The target is a restriction endonuclease type IV Mrr domain-containing protein from Streptomyces.

Target sequence: MYASVDDVITALGRGGFDCKVTLRNENKFGSDATCEVQHRQTTVYNKISVLSTSRFSRDEVGDSIATGRRAYGQTFVAAGNWFIWVSPSVYAHDMAAALPGSVVLEPLPLKEK

Starting minibinder: MSELEKILKEMYKVYKREGVSTALIIYLLFDEASYILKRMGYIVLPKEIEEKIEKLVEEWEKEE

Modelled complex:
Amino acid sequence: MYASVDDVITALGRGGFDCKVTLRNENKFGSDATCEVQHRQTTVYNKISVLSTSRFSRDEVGDSIATGRRAYGQTFVAAGNWFIWVSPSVYAHDMAAALPGSVVLEPLPLKEK
Amino acid sequence: MSELEKILKEMYKVYKREGVSTALIIYLLFDEASYILKRMGYIVLPKEIEEKIEKLVEEWEKEE
Repeated sequence: MYASVDDVITALGRGGFDCKVTLRNENKFGSDATCEVQHRQTTVYNKISVLSTSRFSRDEVGDSIATGRRAYGQTFVAAGNWFIWVSPSVYAHDMAAALPGSVVLEPLPLKEK
Repeated sequence: MSELEKILKEMYKVYKREGVSTALIIYLLFDEASYILKRMGYIVLPKEIEEKIEKLVEEWEKEE
């Protein structure tokens, strides 16, 4: 469980990934950031969302992740109240290894209706 | 309608169809709008973006 995107960024750093922040925002719903990691001579983009637990249930967070996986073909690293869209998606497992308790969520097929 | 608003409206429709709550849709649209504006070279003004998104979603909810 993380309180903000700063905790996620710190955790990535502890796992050996210096994720350089290019955008950071907060509002009443949570915090978000985009940061970049140099990994295997490639830039890995991490779009991080940490949602307010007072405003959103785990089911609601899961529904938003599922939509990104289904409608947009996105791969996430997620746990609790937070998720990361990782691009290129092939590196999602590497990012997840730095984030205790996280899982990699691969794209889902489109849901009819 | 601006190109950004078109992108955001399409996202709203997709998330709404998938059953995502309106409050979470507002967060997701705020997040996407901030990202796109930053990439276009604009200064991201979070309060202004949040207010605009809330108004747009309110309007789009009435179209349903």

All structures and binding effects here are model predictions, and experiments might show something different.

## Step 1: Y27I

Y27I, in the binder's second helix, reduces predicted target engagement relative to the starting design. Neither version settles into a reliable pose, so contacts cannot explain the difference. The start remains the incumbent.

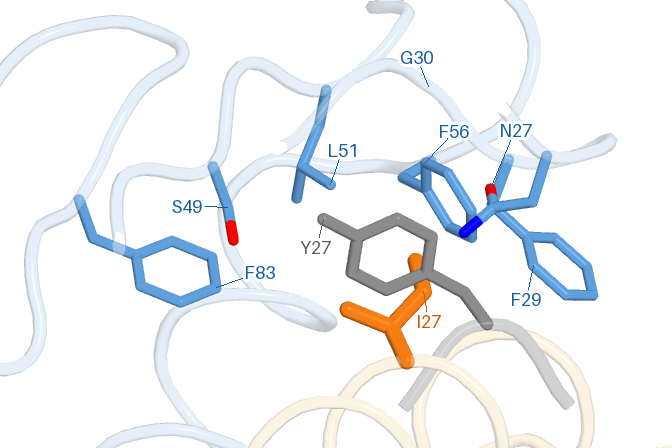
Y27I near target F29, S49 and L51, with the old side chain gray, the new one orange and target residues blue. Dashes in these pictures mark polar contacts in a single prediction; a bond that most other predictions lack is treated as absent in the text.

## Step 2: Y27F

Y27F has a favorable predicted effect on binding and becomes the incumbent. A defined pose emerges, with binder F27 against target F29, G30, S31, S49 and L51. This largely nonpolar patch seems to suit an aromatic ring with no hydroxyl to bury.

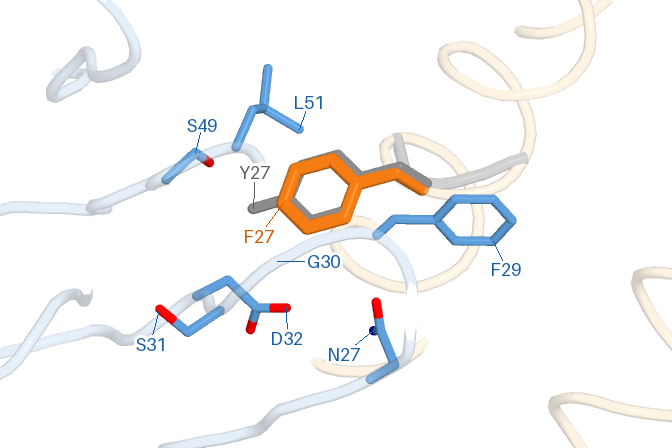
Y27F with target F29, G30, S31, S49 and L51.

## Step 3: I43Y and L45G

For I43Y with L45G, the predicted outcome is a loss of affinity. In the incumbent's loop, I43 grazes target L23 and R24, while L45 forms a backbone hydrogen bond to target N25. The variant lacks a dependable pose. Added bulk or a floppier backbone could be responsible.

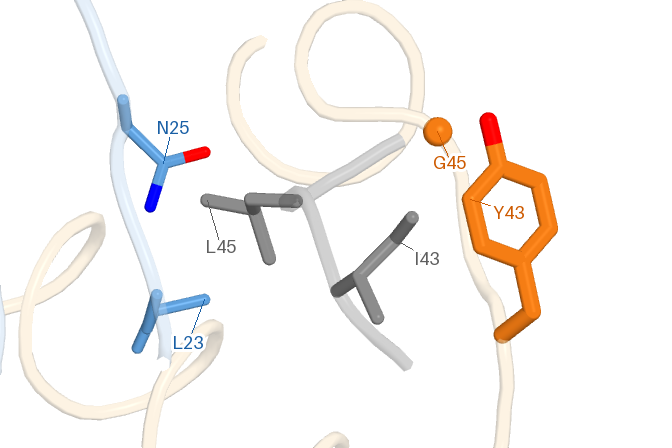
I43Y and L45G, overlaid on the earlier pose, near target L23 and N25.

## Step 4: Y15F

Y15F sharply reduces modelled engagement. Binder Y15, in the first helix, rests against target S64, T67 and Y72, and without its hydroxyl the pose becomes uncertain. The polar tip may suit these polar neighbors, although no specific hydrogen bond is evident.

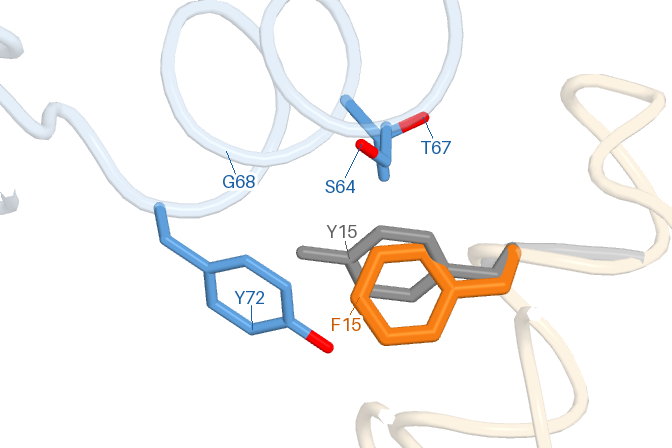
Y15F with target S64, T67, G68 and Y72.

## Step 5: Y15K and V44H

The computed effect of Y15K with V44H is strongly unfavorable. Lysine removes the ring lying against target S64, T67 and Y72, while histidine replaces a loop valine that skims target L23, R24 and N25. No clear pose survives. Step 4 makes position 15 a suspect, but either change could contribute.

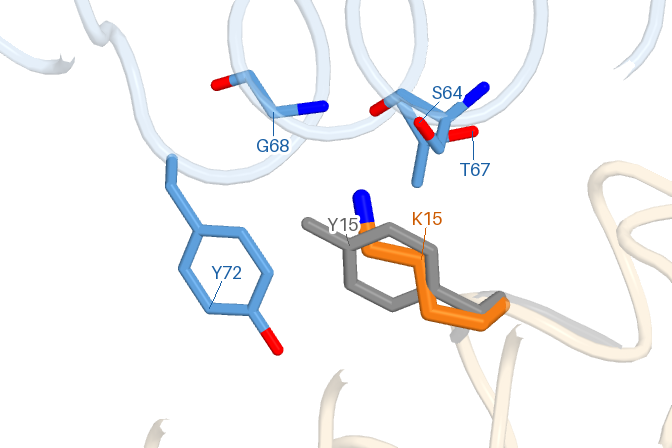
Y15K, overlaid on the earlier pose, near target S64, T67 and Y72.

## Step 6: I43T

I43T is predicted to lose affinity. A smaller, polar residue replaces the loop isoleucine, and the binder can no longer be placed reliably. The original light contact with target L23 and R24 does little to explain this.

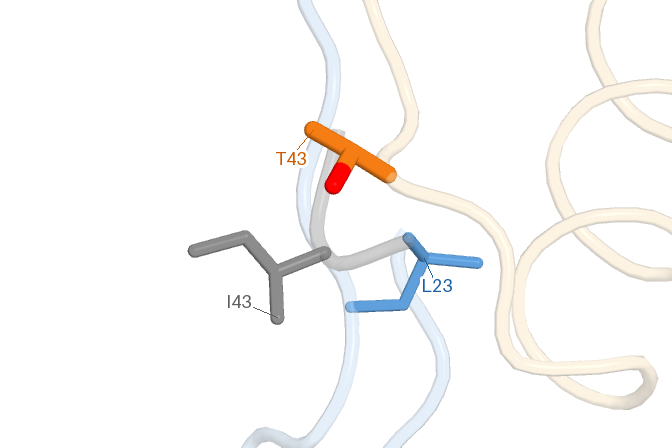
I43T, overlaid on the earlier pose, beside target L23.

## Step 7: A23S

With A23S, predicted engagement falls below the incumbent's. Binder A23, in the second helix, sits against target F56, whereas the serine variant has no settled pose. A hydroxyl is probably a poor match for that aromatic surface.

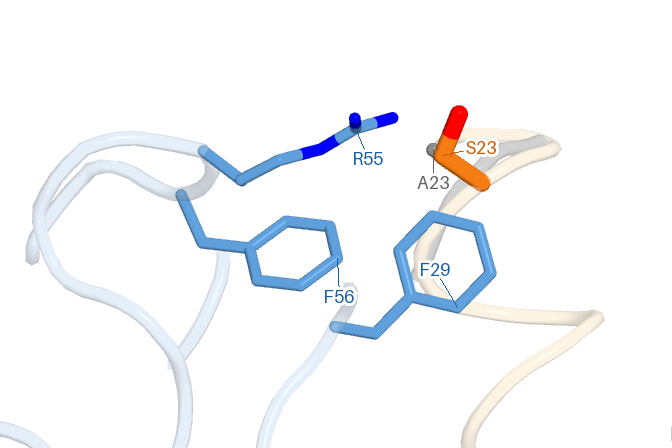
A23S with target F29, R55 and F56.

## Step 8: Y42H

Y42H has essentially no effect on predicted binding, and the incumbent stays. The loop tyrosine only brushes target L23, and histidine makes no consistent contact. Binder Y35 and K38 lose contacts with target W85 and T22, at little apparent cost.

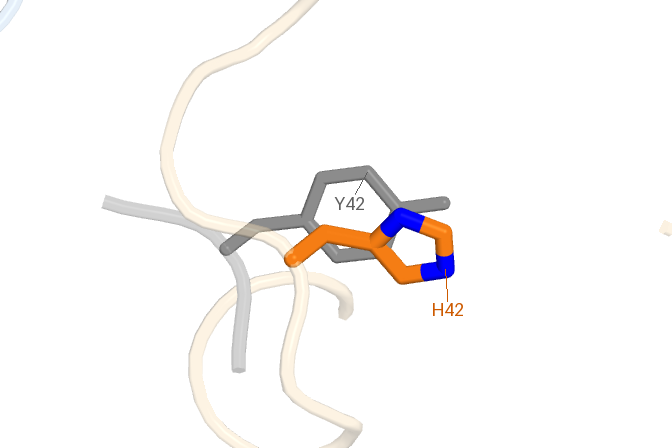
Y42H, with no target residue close enough to draw.

## Step 9: I43R

The prediction for I43R is a loss of affinity. Arginine finds no steady partner, and hydrogen bonds from binder L45 to target N25 and from binder K38 to target T22 disappear. A new salt bridge between binder E32 and target K47 apparently cannot compensate for the disturbed loop.

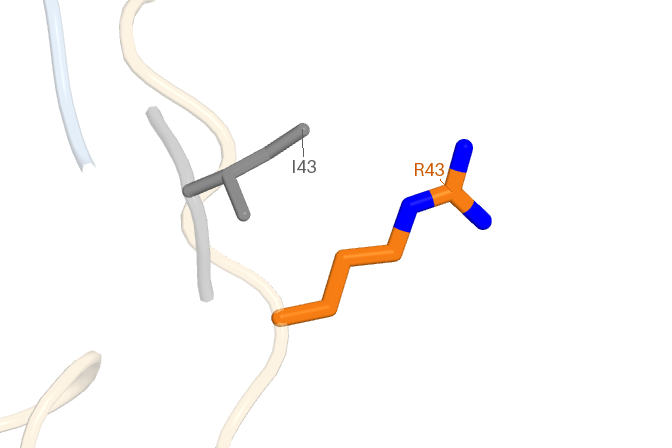
I43R, with the old binder overlaid on the new pose and no target residue close enough to draw.

## Step 10: A23V

A23V lowers modelled engagement. Valine reaches target F29 as well as F56, but binder V20 leaves target S64 and binder K38 loses its hydrogen bond to target T22. The branched side chain may nudge the helix out of place. Together with serine's result, this suggests a small, nonpolar site.

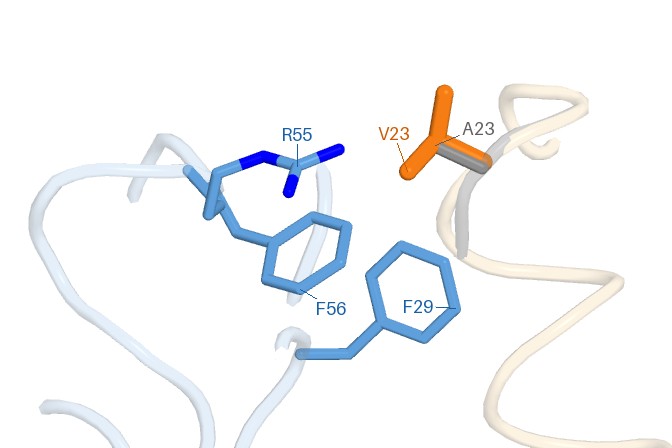
A23V with target F29, R55 and F56.

## Step 11: D31A

D31A is favorable for predicted binding and becomes the incumbent. Binder D31, in the second helix, forms a salt bridge with target K47 but also crowds the like-charged target D32. Alanine gives up the bridge and keeps the packing against D32. Relief from repulsion plausibly outweighs the lost attraction.

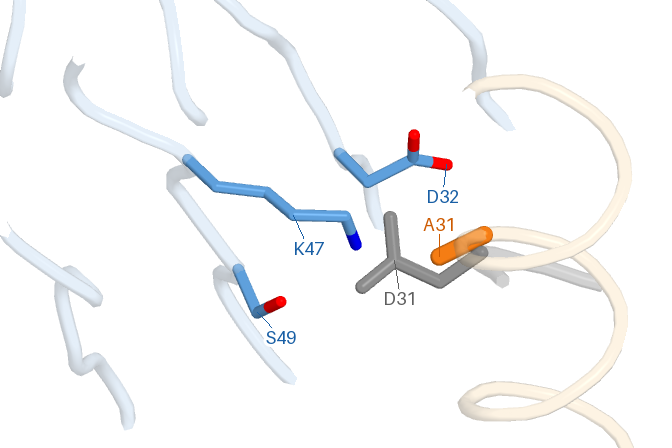
D31A with target D32, K47 and S49.

## Step 12: E10Y

E10Y brings a large predicted loss of affinity. Binder E10, in the first helix, only just reaches target Y72, yet the tyrosine variant has no trustworthy pose. So slight a contact leaves the result unexplained.

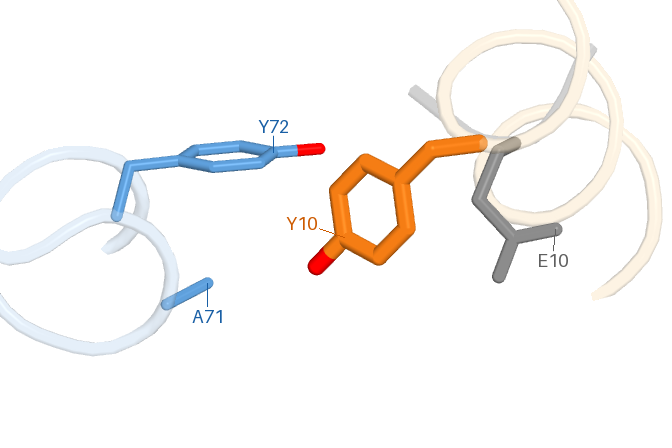
E10Y, overlaid on the earlier pose, near target A71 and Y72.

## Step 13: F27G and P46G

F27G with P46G greatly reduces computed engagement and leaves the pose undefined. One glycine removes the ring covering target F29, G30, S31, S49 and L51. The other replaces a rigid loop proline at the edge of target N25. The missing ring is the likelier cause, though this pair cannot establish that.

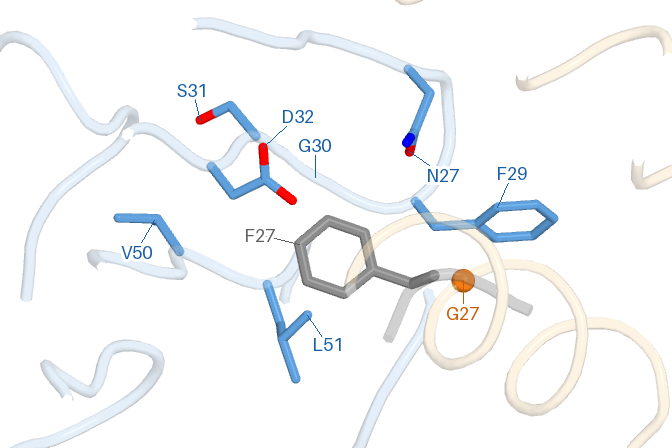
F27G with target F29, G30, S31 and L51.

## Step 14: E32R

The predicted effect of E32R on binding is strongly unfavorable. Binder E32, in the second helix, lies just within reach of target K47. Reversing its charge may create repulsion with that lysine, although the variant's pose is too uncertain to confirm this.

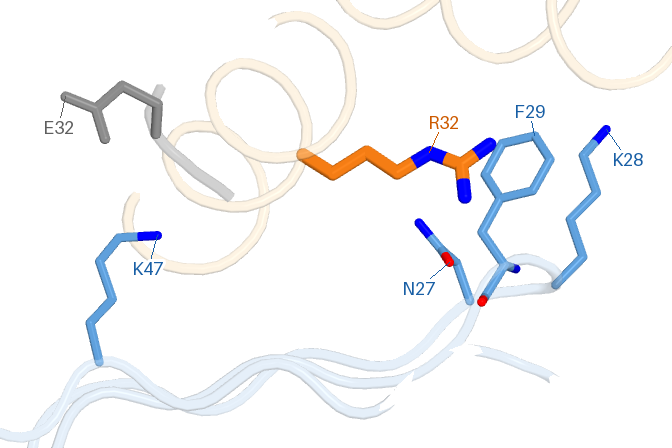
E32R, overlaid on the earlier pose, near target K28, F29 and K47.

## Step 15: Y15L and P46G

For Y15L with P46G, the modelled outcome is a large loss of affinity. Binder L15 keeps contact with target T67 but loses S64 and Y72, while binder G46 grazes target N25 as proline does. The contacts point toward the missing tyrosine, but added loop flexibility could also matter.

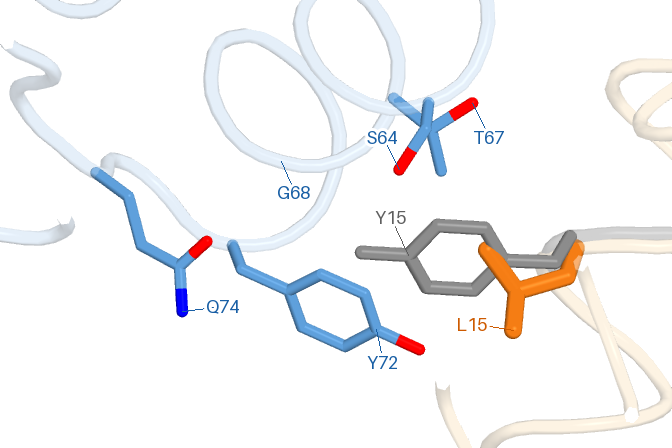
Y15L with target S64, T67 and Y72.

## Step 16: V44S

V44S improves predicted engagement and becomes the incumbent. The loop valine packs against target L23, whereas serine lightly touches L23, R24 and N25. Binder S34 now meets target L23, and binder F30 shifts from target N25 to N27 and F29. A smaller residue may let the neighboring helix seat better.

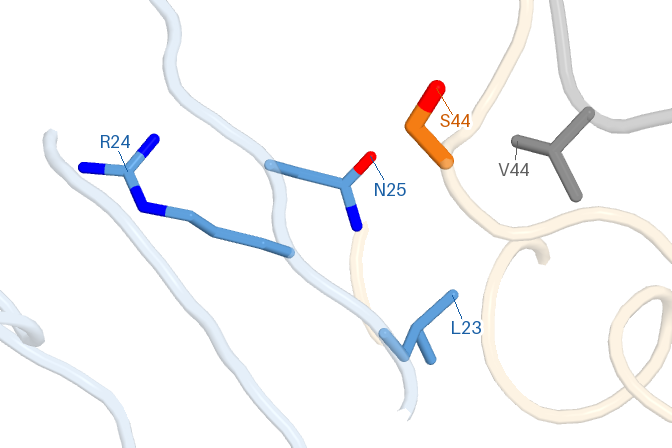
V44S, with the old binder overlaid on the new pose, near target L23, R24 and N25.

## Step 17: Y35E and I43T

Y35E with I43T has a favorable computed effect on binding, and both enter the incumbent. In the second helix, Y35 lies against target K47 and W85, while its replacement packs on target L23 and hydrogen-bonds to target T34. Binder T43 preserves the loop's backbone hydrogen bond with target R24. I43T alone fared worse in step 6, which hints that E35 helps, but the background has since changed and neither can take sole credit.

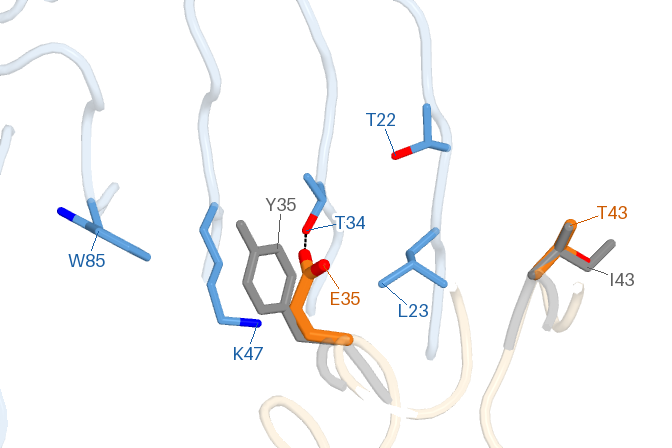
Y35E and I43T with target L23, T34, K47 and W85.

## Step 18: K38L

K38L is predicted to lose affinity and is not kept. Binder K38, in the second helix, packs against target L23 and hydrogen-bonds to target T22. Leucine touches both but cannot make that bond, which probably accounts for the loss.

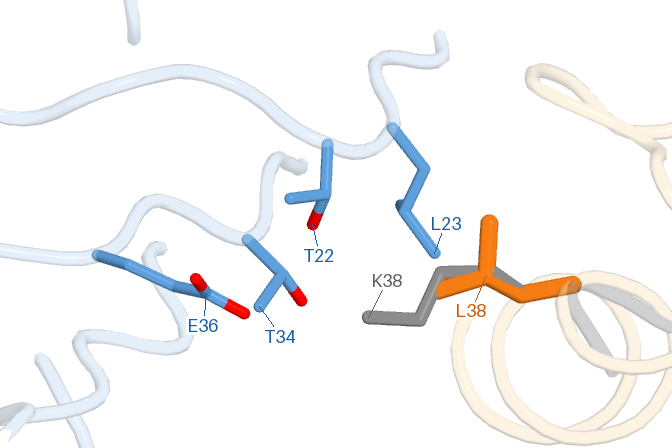
K38L with target T22, L23, T34 and E36.

## The final design

The best design comes from step 17 and carries Y27F, D31A, Y35E, I43T and V44S. Its predicted binding is far better than the start's, and its interface is modelled with confidence.

Final sequence: MSELEKILKEMYKVYKREGVSTALIIFLLFAEASEILKRMGYTSLPKEIEEKIEKLVEEWEKEE

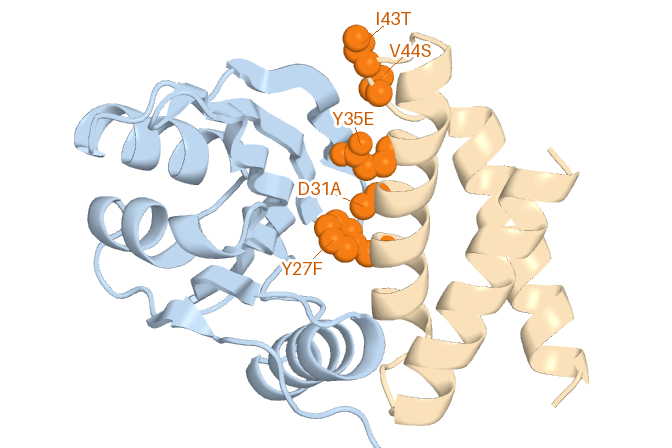
The final complex, with the target pale blue, the binder pale orange and side chains that differ from the start as orange spheres.

## What this target wants

The predictions favor a nonpolar face on the binder's second helix. Phenylalanine at 27 covers the patch around target F29 and L51, flanked by binder L24, I26 and F30, with a small alanine at 23 against target F29 and F56. In the first helix, they favor tyrosine at 15, hydroxyl included, against target S64, T67 and Y72.

Polar contacts surround this core in the model. Binder E35 and K38 hydrogen-bond to target T34 and T22, the loop backbone at 43 and 45 bonds to target R24 and N25, and serine is preferred to valine at 44. Binder E18 forms salt bridges with target R70 and K111, as does binder E54 with target K28, though these go untested.

The predictions argue against an acid at binder position 31 beside target D32, a positive charge at 32 near target K47, tyrosine at 10, arginine at 43 and leucine at 38. Above all, they favor preserving the side chains of Y15 and F27, and keeping position 23 small and nonpolar.